User: Which surface does the binder cover? The target is a coiled coil domain-containing protein from Alphaproteobacteria, possibly just one domain of it, and the binder is a nanobody.

Target: MKGKGRTMAPNASYEKLKASLDEWEAELDKLQAKARKFQAGQQEDFKRQVDEVRRQRDKAHDLIKGLESSSESAFNEMRKGAEKALDDMNEALKKARSHYQ

Starting nanobody: QVQLVESGGGLVQPGGSLRLSCAASGFTFSDYSFNWYRQVPGQGLEWVTSIGVYGSTGYADSVKGRFTVSRDNPKSTVSLQMNSLKPEDTGVYYCMAKAVSYIDDEHWGQGTQVTVSS

Predicted starting complex, target first:
Amino acid sequence: MKGKGRTMAPNASYEKLKASLDEWEAELDKLQAKARKFQAGQQEDFKRQVDEVRRQRDKAHDLIKGLESSSESAFNEMRKGAEKALDDMNEALKKARSHYQ
Amino acid sequence: QVQLVESGGGLVQPGGSLRLSCAASGFTFSDYSFNWYRQVPGQGLEWVTSIGVYGSTGYADSVKGRFTVSRDNPKSTVSLQMNSLKPEDTGVYYCMAKAVSYIDDEHWGQGTQVTVSS
Repeated sequence: MKGKGRTMAPNASYEKLKASLDEWEAELDKLQAKARKFQAGQQEDFKRQVDEVRRQRDKAHDLIKGLESSSESAFNEMRKGAEKALDDMNEALKKARSHYQ
Repeated sequence: QVQLVESGGGLVQPGGSLRLSCAASGFTFSDYSFNWYRQVPGQGLEWVTSIGVYGSTGYADSVKGRFTVSRDNPKSTVSLQMNSLKPEDTGVYYCMAKAVSYIDDEHWGQGTQVTVSS
């Protein structure tokens, strides 16, 4: 049999998780580029919000990467963890954008 | 040693096209996201586009529909196809690689000049 069963086959929720991570990272990059000229007053708060986005991005990435080789029994729990990390990343992005606006 | 080398810049007339390339070495290419920035005279450093670890893309409003970023993991290259170029696109274009990790490392290339002029 070909190696189709060697890794967890992608499904709609797995592909959506990967796309969401990339999309949120792109929003972070866009926000950071706009804020590179932001100098006064809110730099410390902005930096903390950016660090929080990065932490949630790293957590989501590790969980998504782990799904590629996860056992069937671990997959659902890891997927739920990745979904929460992405939700937390999105909330951190919203906070960061509000300080910039 | 991490290295990013941009190429493909040059002089082009308005409405023309250029394709920039960023050759990467010294790291596991597939673990990095990539960005293009440009230094536009009078505007400072501006984010142009990004391409994520899994291939999703983002674009600045000023370049949407005209620019397309892509990555080729086997060749360890990132490309920026720039169409319908305007004089406002003139600048030095930098490739930047960023690790998806808790400690973000940013690696920058030397830049390649793009000049859009009649």

Model: The modelled site lies along the target's helices, on a surface rich in charged side chains. All structures and binding effects here are computed predictions, not experimental findings. Numbering runs sequentially along each chain, without an antibody scheme. Each step mutates the nanobody and is compared with the reference, the best design so far.

User: What does Y54Q in CDR2 do?

Model: Predicted affinity is lower. An aromatic ring gives way to a flexible amide, but neither this design nor the start has a reliable pose, so no contact can be blamed.

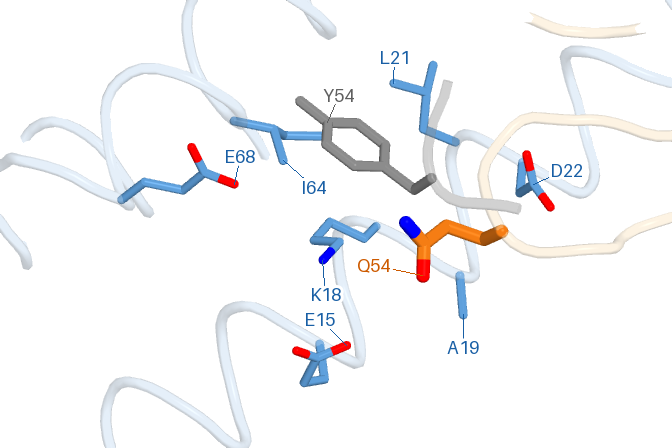
Y54Q with target K18, L21, D22 and I64, showing the old side chain in gray, the new one in orange and target residues in blue. These views use one predicted model apiece and draw its polar contacts as dashes; the text goes by what most predictions agree on, which may be fewer bonds.

User: And E106Y in CDR3?

Model: Predicted affinity is about the same. Trading the acid for a ring leaves the binder's placement uncertain.

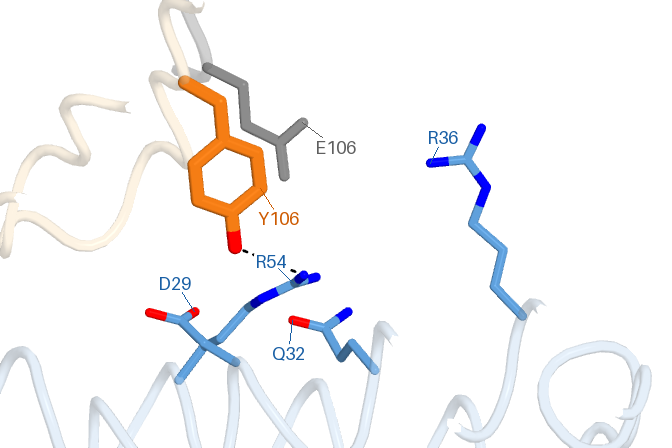
E106Y with target Q32, R36 and R54.

User: How does S33I in CDR1 fare?

Model: It gives lower predicted affinity. Isoleucine is bulkier than serine and lacks its hydroxyl, though there is no dependable pose to show whether that matters.

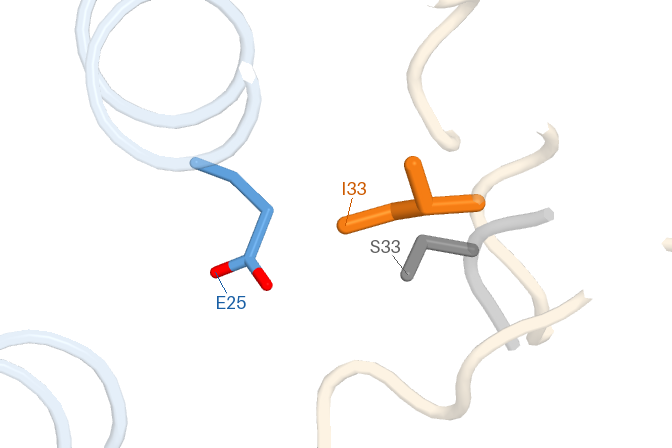
S33I with target E25.

User: What about S33E?

Model: Again predicted affinity is lower, with the pose unresolved. Both a hydrophobic and an acidic replacement lose ground, which may mean this position prefers something small.

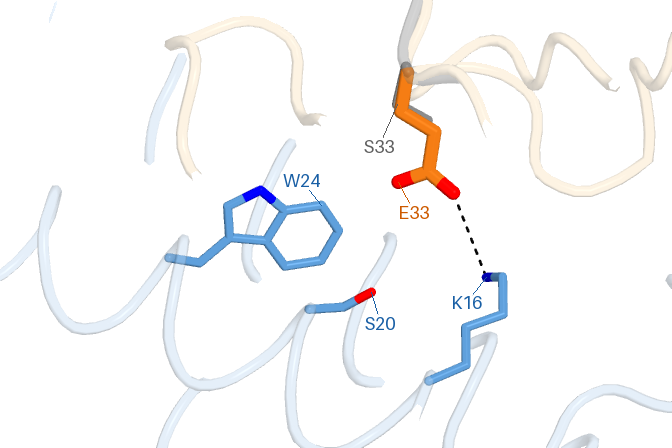
S33E with target K16, S20 and W24, the old binder overlaid on the new pose.

User: What happens with V100R in CDR3?

Model: Predicted affinity hardly moves. A long, positive side chain replaces a compact hydrophobic one, and the binder still has no settled position.

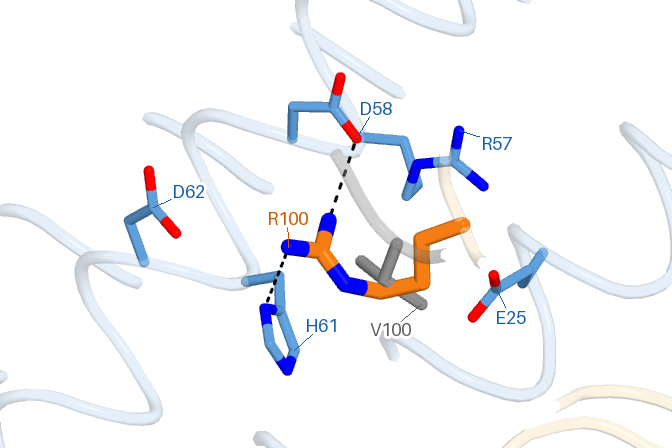
V100R with target E25, R57, D58 and H61.

User: And K98H, in the same loop?

Model: That lowers predicted affinity. Histidine has less reach than lysine and is mostly uncharged, but the geometry is too uncertain to explain the drop.

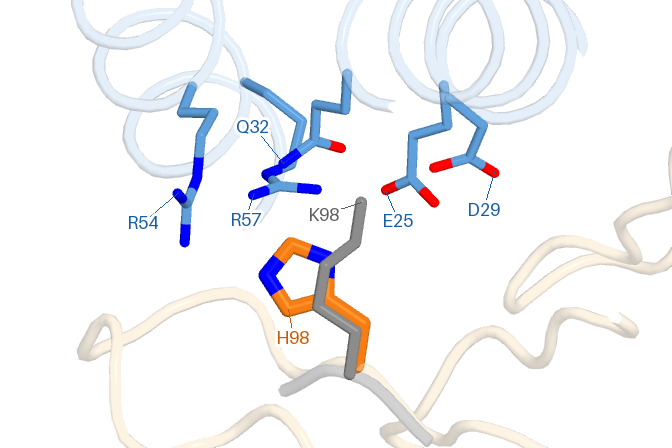
K98H with target E25, D29 and Q32.

User: What does S56G in CDR2 do?

Model: Predicted affinity is much higher, and this becomes the reference. A confident pose now appears, with the backbone of G56 hydrogen-bonding to target D22. Glycine has no side chain and allows backbone angles that other residues resist, so it plausibly lets the loop fit around that carboxylate.

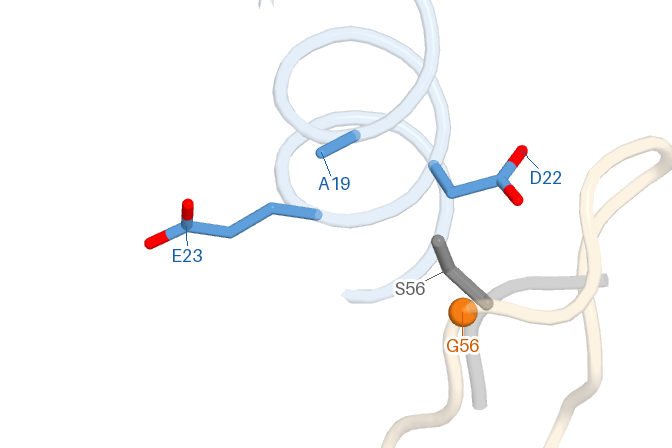
S56G with target A19, D22 and E23.

User: With S56G carried forward, how does E106R fare?

Model: Predicted affinity is essentially unchanged, so the reference stays. E106 forms a salt bridge with target R36, whereas the arginine sits near the like-charged target R54. Binder Y37 also loses its packing against target A33, and binder K98 its hydrogen bond to target Q32. A new salt bridge from binder D61 to target K30 may compensate.

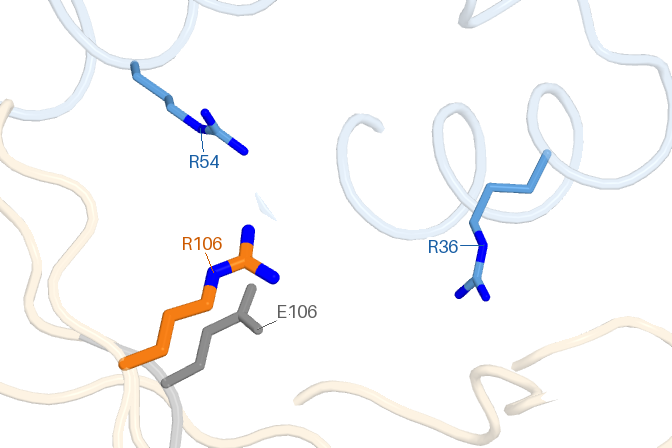
E106R with target R36 and R54.

User: What about D104Y in CDR3?

Model: There is no real change in predicted affinity. The aspartate hydrogen-bonds to target Q32 and both packs and pairs its charge with target R54, while tyrosine only grazes R54. Those aspartate contacts appear dispensable.

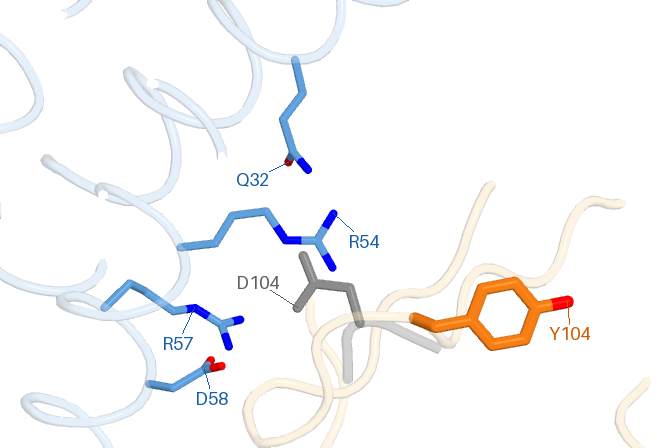
D104Y with target Q32 and R54.

User: And S50D in CDR2?

Model: Predicted affinity is far lower. The serine rests against target D29 and hydrogen-bonds to it. With aspartate, the binder adopts a different pose, where D50 packs against target R55 and forms a salt bridge with it. Repulsion from D29 probably disfavors the original arrangement.

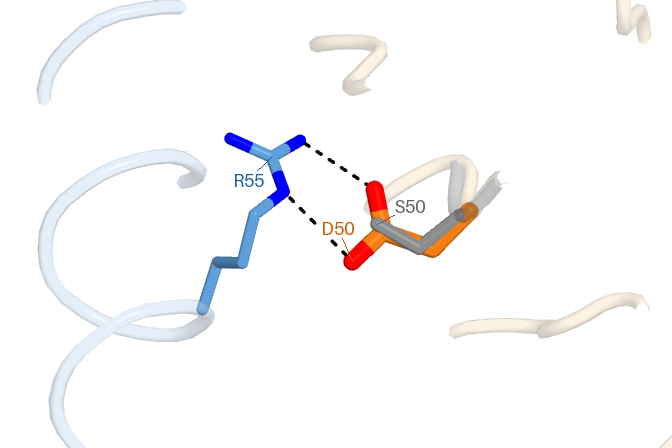
S50D with target R55, the old binder overlaid on the new pose.

User: What comes of V53L in CDR2?

Model: Higher predicted affinity makes this the new reference. Leucine keeps valine's backbone hydrogen bond to target D22 and reaches further, lying against target H61. That added packing seems to outweigh the contact that binder Y54 loses with target L21.

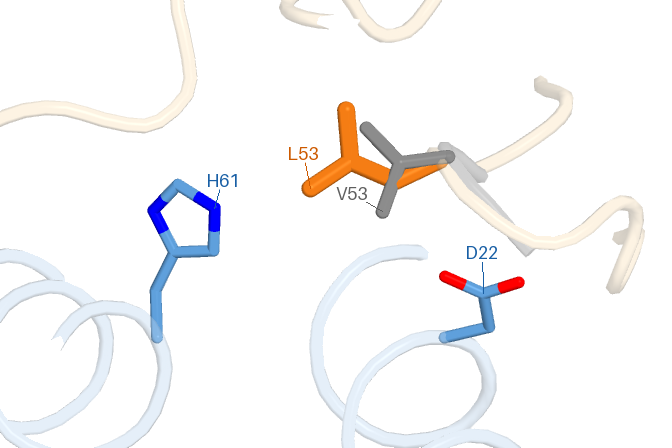
V53L with target D22 and H61.

User: What does E106R do on top of S56G/V53L?

Model: This time predicted affinity is much lower. The salt bridge to target R36 goes, and the arginine merely brushes target Q32. As before, binder Y37 and K98 lose their contacts with target A33 and Q32, while binder D61 pairs with target K30. Now binder N35 also comes away from target D29. That extra loss may contribute, but the contacts do not fully explain why the same mutation behaves so differently.

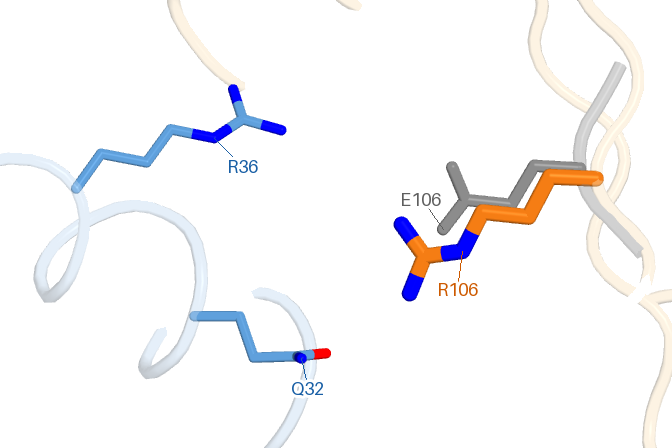
E106R with target Q32 and R36.

User: How about G58R in CDR2?

Model: Predicted affinity falls far lower. The glycine makes only glancing contact with target A26, and with arginine the binder no longer has a reliable pose. There may be too little room for a long side chain.

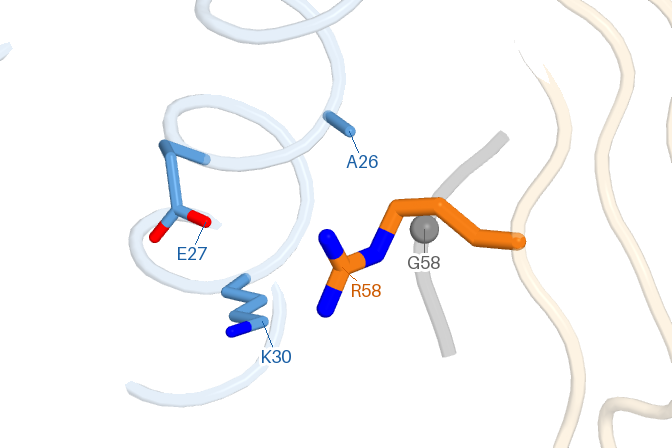
G58R with target A26, E27 and K30.

User: And A99P in CDR3?

Model: The result is much lower predicted affinity. Alanine and proline each just skim target R57, but binder V100 stops packing against R57, while binder Y102 gains contact with target R54. Proline's rigid backbone probably reshapes the loop.

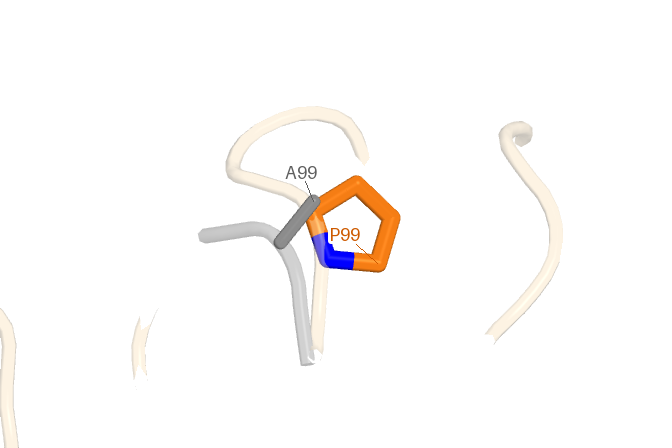
A99P, with no target residue close enough to be drawn.

User: What does S101I do, further along that loop?

Model: Predicted affinity is lower. Serine lightly touches target R57 and D58, whereas isoleucine packs against target H61. The added contact does not explain the drop, though a hydrophobic group may be poorly suited to these charged surroundings.

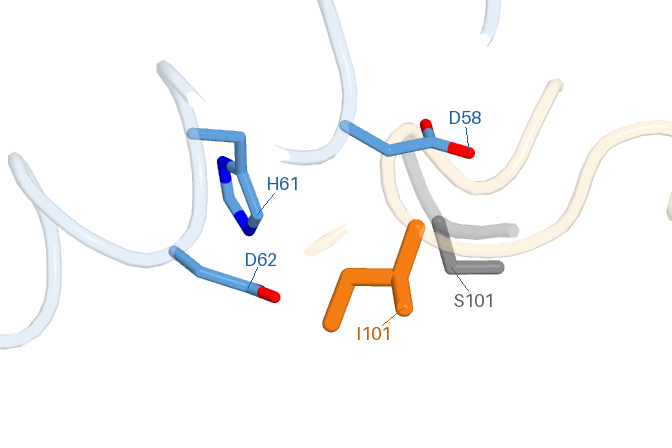
S101I with target D58, H61 and D62.

User: What about S50G?

Model: It leaves predicted affinity far lower. Glycine loses serine's hydrogen bond and packing with target D29, retaining only a faint contact, although binder S33 gains a hydrogen bond to target E25. Together with S50D, this suggests that the hydroxyl's bond to D29 matters.

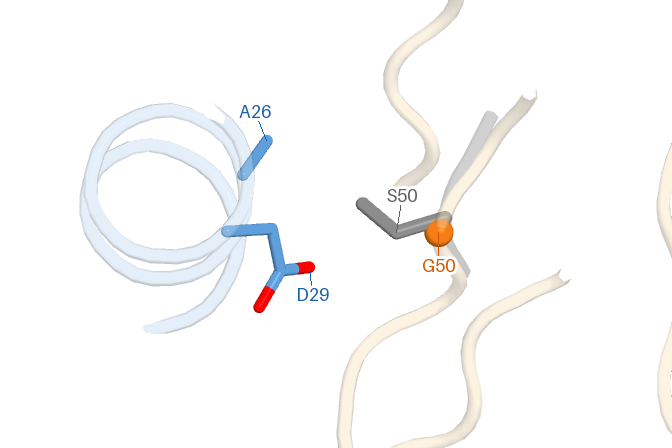
S50G with target A26 and D29.

User: Which design comes out best overall?

Model: S56G/V53L does, with much higher predicted affinity than the start and a confidently modelled interface.

Its sequence is: QVQLVESGGGLVQPGGSLRLSCAASGFTFSDYSFNWYRQVPGQGLEWVTSIGLYGGTGYADSVKGRFTVSRDNPKSTVSLQMNSLKPEDTGVYYCMAKAVSYIDDEHWGQGTQVTVSS

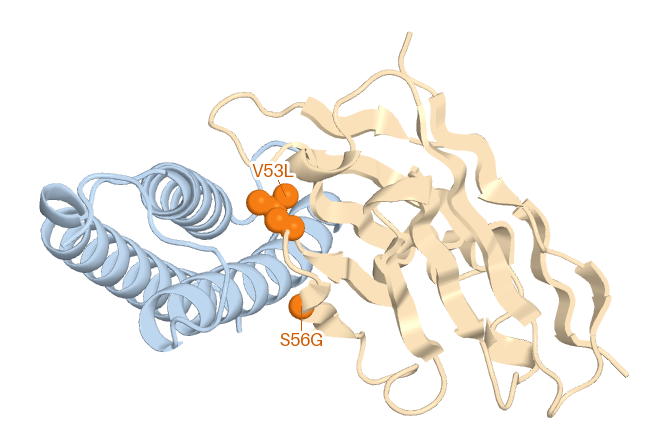
The whole final complex, with the target in pale blue, the binder in pale orange and the side chains that differ from the start as orange spheres.

User: So what does this target want from a binder?

Model: The predictions favor a CDR2 whose backbone, from 53 to 56, hydrogen-bonds to target D22, with glycine at 56. They favor leucine at 53 against target H61, and a ring at 54, where tyrosine covers target K18, D22 and I64. Position 50 does best with serine's small hydrogen-bond donor facing target D29, and 58 with glycine.

In CDR3, the model pairs K98 with the target's acidic E25 and D29, rests hydrophobic V100 against target R57 and H61, and bridges E106 to target R36, though the value of that bridge seems to depend on the background. Binder N35 packs on target D29. Framework residues Y37 and W47, never varied here, lay their rings over target A33 and, respectively, R36 and K30.

The predictions argue against aspartate or glycine at 50, glutamine at 54, larger side chains at 33 and 58, histidine at 98, proline at 99, isoleucine at 101 and, alongside L53, arginine at 106.